The target is a bacterial putative restriction endonuclease domain-containing protein.

Target sequence, possibly a single domain: MILPGGFKLPNGAERSPDASWIHKDRWNSLTPAEKEKFAPLCPDFVAELMSPSDSLEKTRLKMQEYMENGARLGWLINRRQKQVEIYRPDQEVEILQNPQFLSGETILPDFTLDLTDIW

Starting nanobody, with both chains numbered sequentially: QVQLVESGGGLVQAGGSLRLSCAASGYTIDDYAMGWFRQAPGKEREGVAAMSGDKGLKLYADSVKGRFTISRDKGKNTVYLQMDSLKPEDTATYYCAASSLRGHLGYFDQWGQGTQVTVSS

In silico complex, binder last:
């Protein structure tokens, strides 16, 4: 069973987001060796689901890093405060209180995140 | 070796319900993104629902949102798709899939053999 460790971002950081999506052409351009540890790319979509012990400020910094390194959509899900922060390149962070659904937008077209079970 | 085996398909009247099951062996489903896909004759395979690993992020195709529910039972190492308010357009072969990339929702490299769902009007 193969479980890749995550992604090596263009800035050199090694990250393992809780959920990710990469267009298949970008993924298929990697060699098998590149896929085995930290794939040398930033996903198009990332999500971080905070555990109770996670620092919100550290997680926000991680989300900004993803955006600066090529991610096109990011979700920071804060279960403790029932809040979602939506990150998009070159835009202010959108904060939603107690949302039940989130659109995948153009990055995950025709898909919706269902948050009703998370809260 | 990883295996995924679907069950629960069948013929059902429009407006009815079915529950599909996907039993996994050779790995623990909590470590992987799991998904349900479907393919009708003459059409491309399309994603229906996906669930990230141990934290359970759930995504649905807009066409099934509010009608279908993905879930899991860790004790049985099984993923489910509860399908309610079924429509004839839901007729397809349904496939369970797993991603070898933890949490990655766009690449599924482990597939079941499929189970047929037919919704009559």
């Amino acid at each position: 069973m193969i479980l890749p460790g995550g992604f090596k971002l263009p800035n050199g950081a090694e990250r393992s987001p809780d959920a990710s999506w990469i267009h298949k052409d970008r993924w298929n351009s990697l060699t098998p060796a590149e896929k085995e540890k930290f794939a040398p790319l930033c996903p198009d979509f990332v999500a971080e689901l905070m555990s109770p012990s996670d620092s919100l400020e550290k997680t926000r910094l991680k989300m900004q890093e993803y955006m600066e390194n090529g991610a096109r959509l990011g979700w920071l899900i804060n279960r403790r405060q029932k809040q979602v922060e939506i990150y998009r390149p070159d835009q202010e962070v959108e904060i939603l209180q107690n949302p039940q659904f989130l659109s995948g937008e153009t990055i995950l077209p025709d898909f919706t995140l269902d948050l009703t079970d998370i809260w | 070796q990883v295996q995924l085996v679907e069950s629960g398909g069948g013929l059902v009247q429009a407006g009815g319900s079915l529950r599909l099951s996907c039993a996994a062996s050779g790995y623990t489903i909590d470590d992987y993104a799991m998904g349900w896909f479907r393919q009708a004759p003459g059409k491309e395979r399309e994603g229906v629902a996906a669930m990230s690993g141990d934290k359970g992020l759930k995504l649905y195709a807009d066409s099934v949102k509010g009608r279908f529910t993905i879930s899991r039972d860790k004790g049985k190492n099984t993923v489910y798709l509860q399908m309610d308010s079924l429509k004839p357009e839901d007729t397809a072969t349904y496939y369970c899939a797993a991603s070898s990339l933890r949490g990655h929702l766009g690449y599924f490299d482990q597939w079941g053999q499929g189970t047929q769902v037919t919704v009559s009007s």

All structures and effects on binding described here come from computational prediction, not from experiments.

## Candidate 1

Swapping the binder's tyrosine 27 to threonine and leucine 101 to glycine leaves predicted affinity about level. Position 27, in CDR1, has no steady target contact before or after. In CDR3, Gly101 gives up leucine's packing on target Trp27, but new contacts elsewhere, including binder His104 against that tryptophan, may compensate. The starting design remains the incumbent.

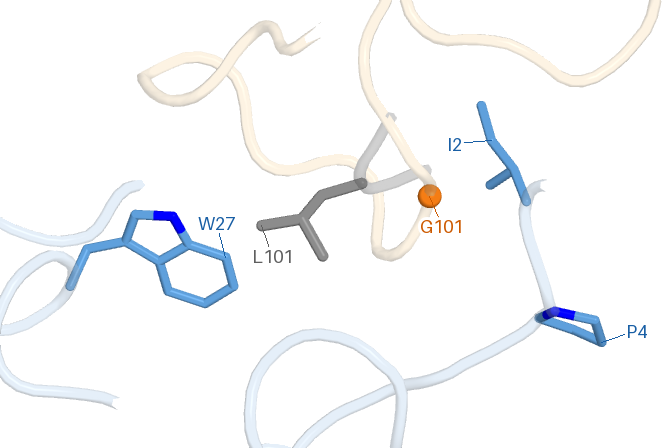
Leucine 101 to glycine near target Ile2, Pro4 and Trp27, with the old side chain gray, the new orange and target residues blue. Each close-up shows one of several predicted models, with close polar atoms joined by dashes; the text goes by what most predictions agree on, which may be fewer bonds.

## Candidate 2

With tyrosine 27 to phenylalanine and serine 52 to tryptophan, predicted binding is essentially unchanged. Position 27 still makes no lasting contact. In CDR2, Ser52 only grazes target Asp18 and Ala19, whereas tryptophan rests against Ala19 and Leu113. Other contacts come and go, and neither swap is kept.

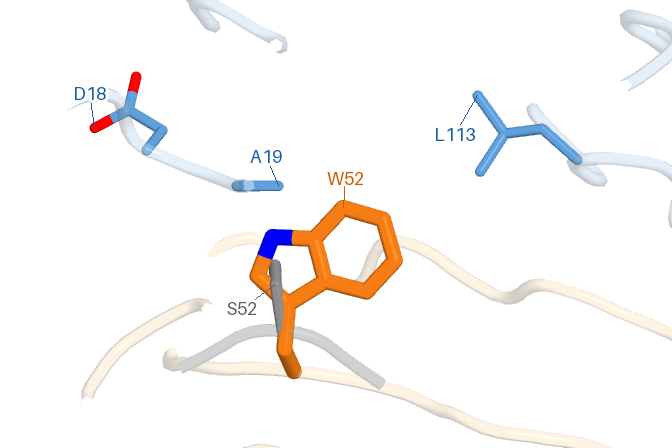
Serine 52 to tryptophan, with target Asp18, Ala19 and Leu113.

## Candidate 3

Leucine 101 to tyrosine and tyrosine 107 to leucine, both in CDR3, make little difference to predicted affinity. Tyr101 reaches beyond target Trp27 to Leu3 and Lys35, while Leu107 preserves the contact with Trp27. A gain at one position could mask a loss at the other. The incumbent stands.

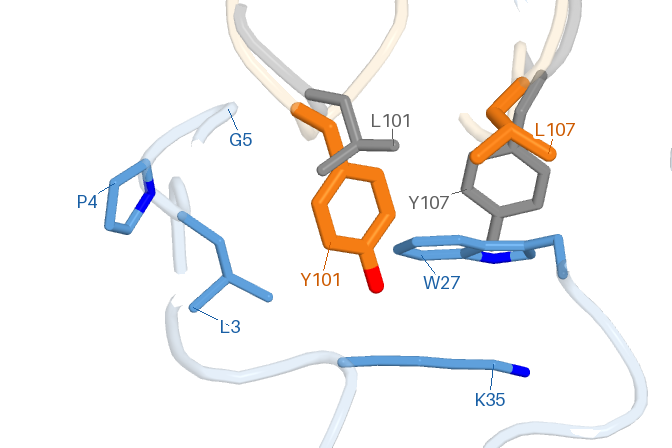
Leucine 101 to tyrosine and tyrosine 107 to leucine, with target Leu3, Trp27 and Lys35.

## Candidate 4

Predicted affinity falls sharply with tyrosine 27 to asparagine and serine 52 to arginine. Asn27 has no steady contact, while Arg52 forms a salt bridge and a hydrogen bond with target Asp18. Binder Leu59 loses target Trp75, but that also happens harmlessly in candidate 2. The contacts do not explain the fall, and both swaps are dropped.

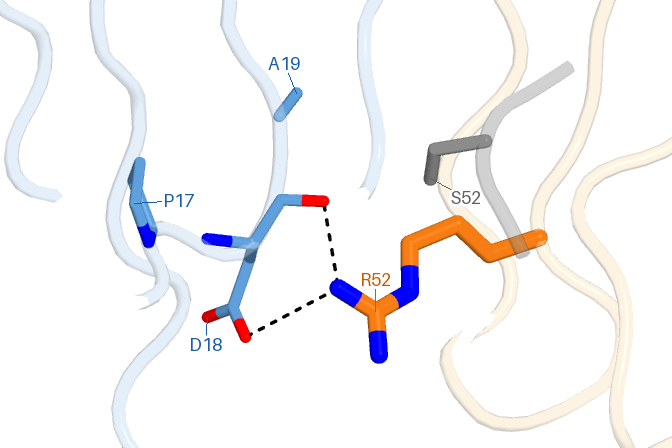
Serine 52 to arginine, with target Pro17, Asp18 and Ala19.

## Candidate 5

This candidate combines lysine 58 to valine, serine 100 to phenylalanine, glycine 103 to arginine and glycine 106 to phenylalanine, and is predicted to bind far worse. The model cannot place it reliably on the target. Valine cannot reproduce Lys58's salt bridge to target Asp117, and the bulky newcomers may crowd CDR3 where Gly103 hydrogen-bonds to the backbone of target Ser20. No swap can be singled out, and none is retained.

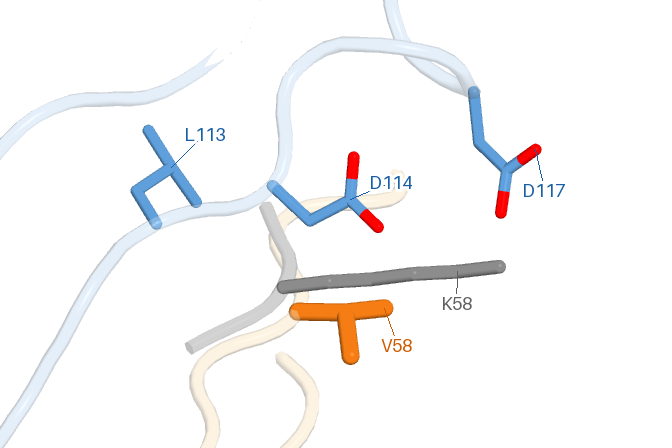
Lysine 58 to valine, with target Leu113, Asp114 and Asp117.

## Candidate 6

With leucine 101 to phenylalanine alone, the nanobody is predicted to bind better. Leucine touches only target Trp27, but the ring also meets Pro4, Gly5, Phe7, Lys35 and Ala39. Next door, binder Arg102 gains a backbone hydrogen bond to target Pro4. The ring probably fills a largely nonpolar pocket and steadies the loop. This design becomes the incumbent.

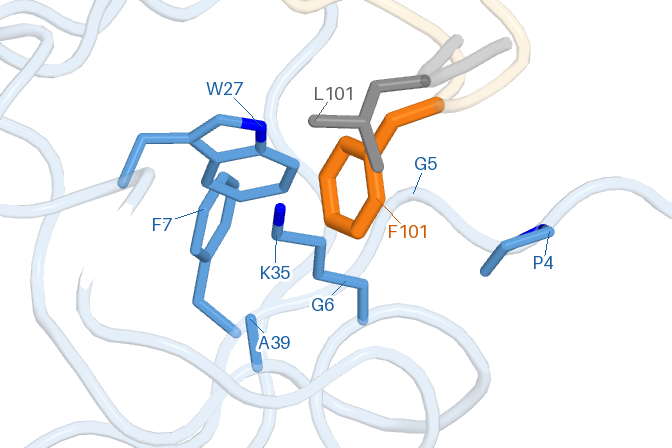
Leucine 101 to phenylalanine, with target Pro4, Gly5, Phe7, Trp27, Lys35 and Ala39.

## Candidate 7

Tyrosine 32 to arginine, in CDR1, has no appreciable effect on predicted affinity. Both side chains lie against target Leu3, suggesting that arginine's aliphatic stem can stand in for the ring. The incumbent keeps its tyrosine.

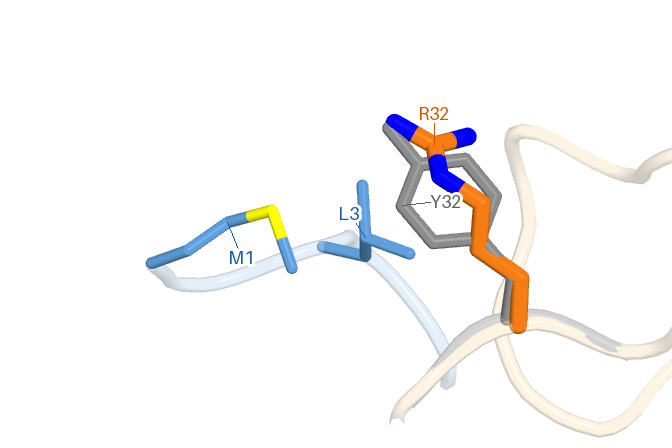
Tyrosine 32 to arginine, with target Met1 and Leu3.

## Candidate 8

When phenylalanine 101 is swapped to valine, predicted affinity falls. Valine retains target Pro4 and Trp27 but no longer reaches Gly5, Phe7, Lys35 or Ala39, and binder Arg102 loses its backbone hydrogen bond. Nonpolar character without the ring's reach appears insufficient, and binder Phe101 stays.

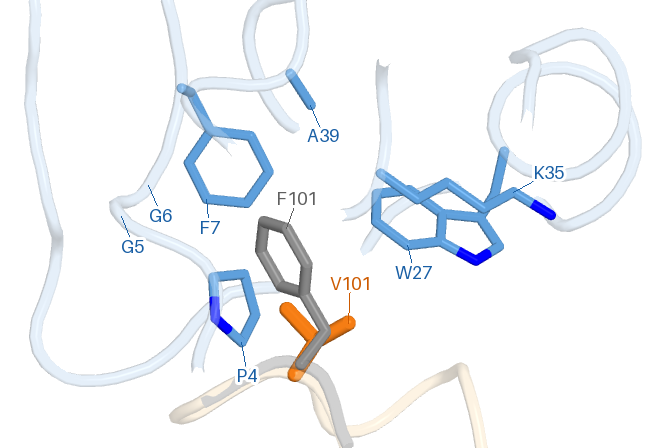
Phenylalanine 101 to valine, with target Pro4, Gly5, Phe7, Trp27, Lys35 and Ala39.

## Candidate 9

The swap of tyrosine 107 to methionine gives a design predicted to bind worse. Methionine still touches target Trp27, but binder Tyr32 loses target Leu3, binder Phe101 loses target Lys35, and the Arg102 backbone bond disappears. The cost may therefore be indirect, through a shift in how the loops sit. The swap is discarded.

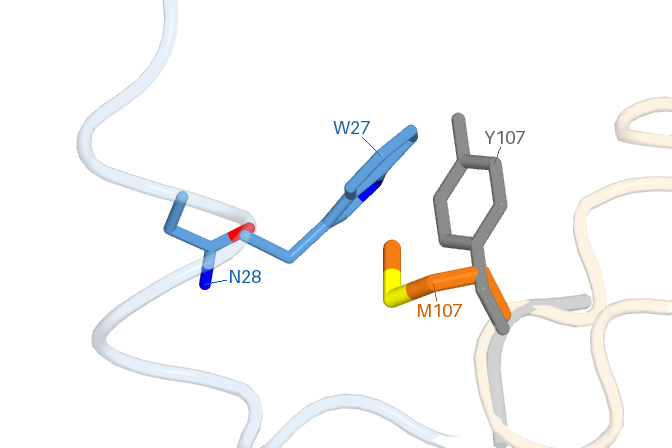
Tyrosine 107 to methionine, with target Trp27 and Asn28.

## Candidate 10

Tyrosine 32 to phenylalanine together with phenylalanine 101 to alanine lowers predicted affinity. Position 32 moves from target Leu3 to Ile2. Ala101 keeps only target Trp27, and binder Arg102 again loses its bond to Pro4. Given the valine result, the emptied pocket is the likelier cause, though this pair does not isolate it. The incumbent is unchanged.

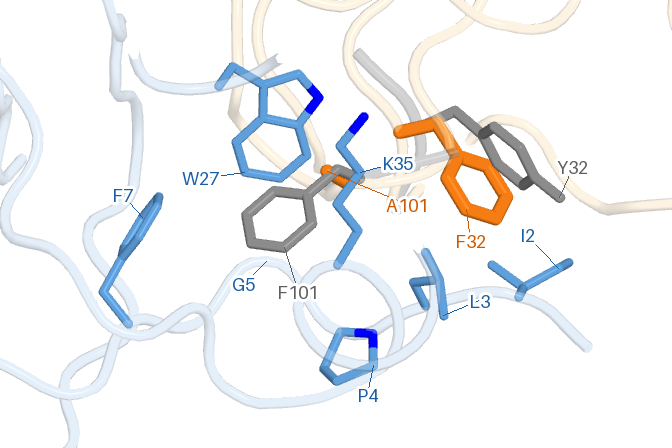
Phenylalanine 101 to alanine and tyrosine 32 to phenylalanine, with target Ile2, Leu3, Pro4, Phe7 and Trp27.

## Candidate 11

Predicted affinity falls with histidine 104 to glycine, in CDR3. Histidine lies against target Trp21, Ile22 and Trp27, whereas glycine merely brushes Ser20. Other contacts lapse too, including that of binder Phe101 with target Pro4. A side chain here seems to cover nonpolar surface and brace the loop, so His104 stays.

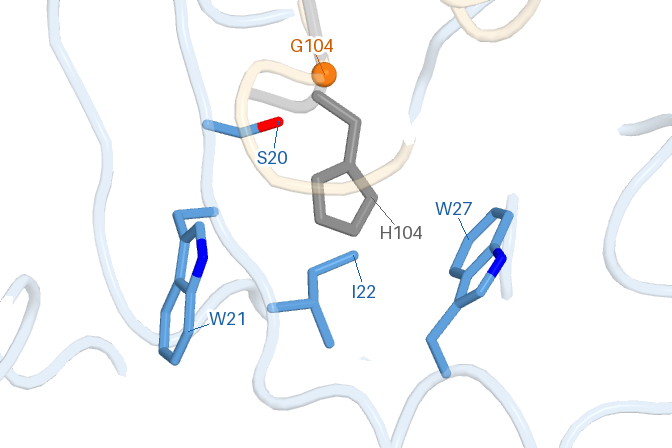
Histidine 104 to glycine, with target Ser20, Trp21, Ile22 and Trp27.

## Candidate 12

With tyrosine 32 to arginine, serine 52 to leucine, histidine 104 to leucine and tyrosine 107 to asparagine, predicted affinity rises. Arg32 keeps target Leu3, Leu52 settles against Ala19, and Leu104 covers Ile22 and Trp27. Asn107 stays on Trp27 and adds a hydrogen bond to the Ile22 backbone. Arg32 is neutral alone, so the new packing and hydrogen bond are plausible contributors, but the credit cannot be divided. All four swaps enter the new incumbent.

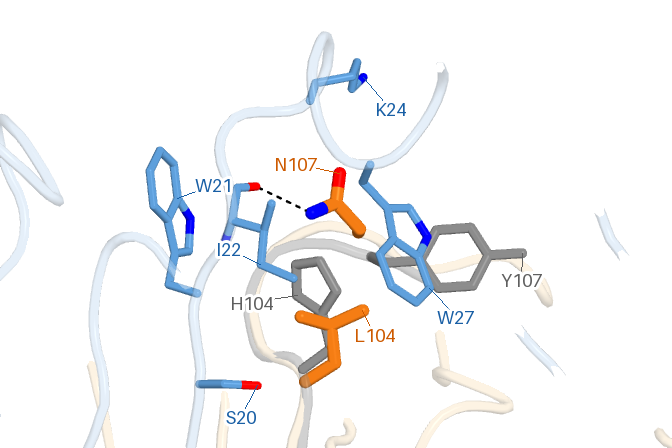
Histidine 104 to leucine and tyrosine 107 to asparagine, with target Trp21, Ile22 and Trp27.

## Candidate 13

A design carrying leucine 57 to threonine, lysine 58 to arginine, arginine 102 to histidine and glycine 106 to isoleucine is predicted to bind much worse. No trustworthy complex emerges. In the incumbent, Leu57 nestles against target Leu113 and Ile118, Lys58 pairs with Asp117, Arg102 bonds to the Pro4 backbone and Gly106 skims Trp21. Lost nonpolar packing or crowding at 106 could be responsible, but the swaps cannot be separated and all are dropped.

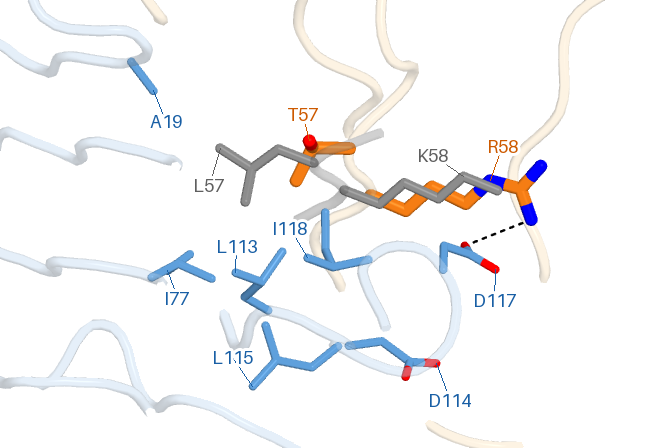
Leucine 57 to threonine and lysine 58 to arginine, with target Leu113, Asp114, Asp117 and Ile118.

## Candidate 14

Leucine 52 to glutamine, glycine 56 to aspartate, phenylalanine 101 to methionine and arginine 102 to glutamine together cause a steep fall in predicted affinity. Gln52 loses the packing on target Ala19, and Met101 loses Pro4, Lys35 and Ala39, although Gln102 preserves the backbone bond to Pro4. Asp56 brings negative charge to a CDR2 position that previously grazed target Asp117. Weaker packing and repulsion may both contribute. The incumbent holds.

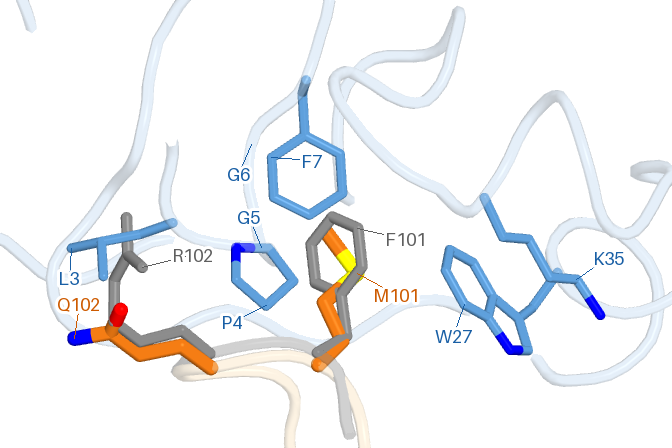
Phenylalanine 101 to methionine and arginine 102 to glutamine, with target Pro4, Gly5, Phe7, Trp27 and Lys35.

## Candidate 15

After glycine 103 to tyrosine, the binder is predicted to bind worse. The backbone hydrogen bond to target Ser20 survives and the ring adds contact with Asp18, so the contacts offer no clear explanation. The loop may need a shape that glycine adopts more easily. Gly103 is retained.

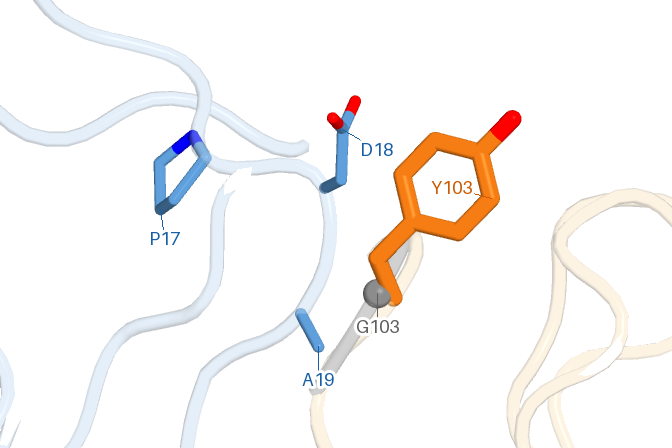
Glycine 103 to tyrosine, with target Pro17, Asp18 and Ala19.

## Candidate 16

Predicted affinity rises with glycine 56 to lysine and serine 99 to asparagine. Where glycine hardly touches target Asp117 and Ile118, lysine lies against Asp117. Its positive charge may suit this acidic spot, although no salt bridge is modelled. Position 99, in CDR3, has no steady contact either way, but an indirect effect cannot be excluded. Both swaps are kept.

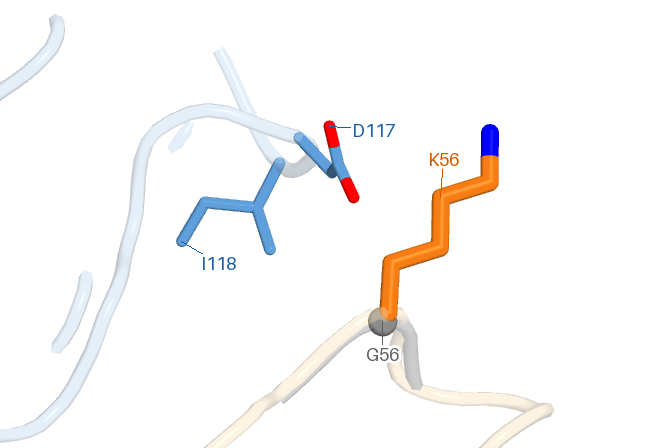
Glycine 56 to lysine, with target Asp117 and Ile118.

## What the predictions favor

Candidate 16 is the best design overall, with a confidently modelled interface, and is predicted to bind far better than the start. It carries the swaps to Arg32, Leu52, Lys56, Asn99, Phe101, Leu104 and Asn107.

Final sequence: QVQLVESGGGLVQAGGSLRLSCAASGYTIDDRAMGWFRQAPGKEREGVAAMLGDKKLKLYADSVKGRFTISRDKGKNTVYLQMDSLKPEDTATYYCAANSFRGLLGNFDQWGQGTQVTVSS

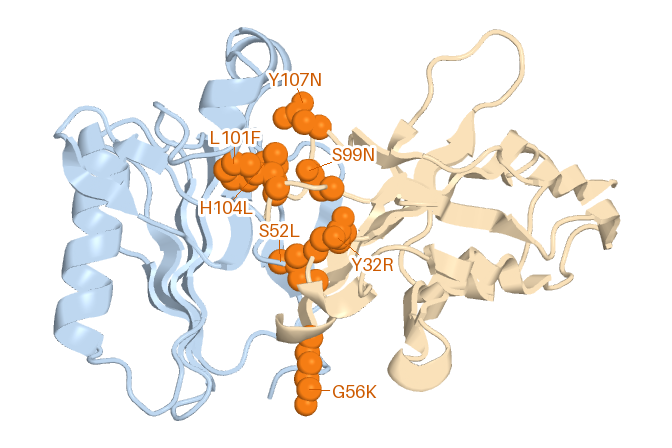
The final complex, with the target pale blue, the binder pale orange and side chains that differ from the start as orange spheres.

In CDR3, the predictions favor phenylalanine at 101, filling the pocket around target Pro4, Phe7 and Trp27. They also favor glycine at 103 and a substantial side chain, such as leucine, at 104 over target Trp21, Ile22 and Trp27. Backbone hydrogen bonds join binder 102 to target Pro4, and 103 and 105 to Ser20, while Asn107 reaches the Ile22 backbone.

In CDR2, the favored design sets leucines at 52, 57 and 59 against target Ala19, Leu49, Phe111, Leu113 and Ile118. Lysines at 55, 56 and 58 face target Asp18 and Asp117. Binder Lys58 and framework Tyr60 and Asp62 bond to the backbone of target Asp114, Thr112 and Asp110, respectively, though these bonds are never tested individually.

The predictions argue against small residues at 101, glycine at 104, tyrosine at 103 and methionine at 107. Arginine or glutamine at 52, aspartate at 56 and bulk at 106 are also suspect, but appear only in combinations. An added contact, even a salt bridge, does not by itself ensure higher predicted affinity.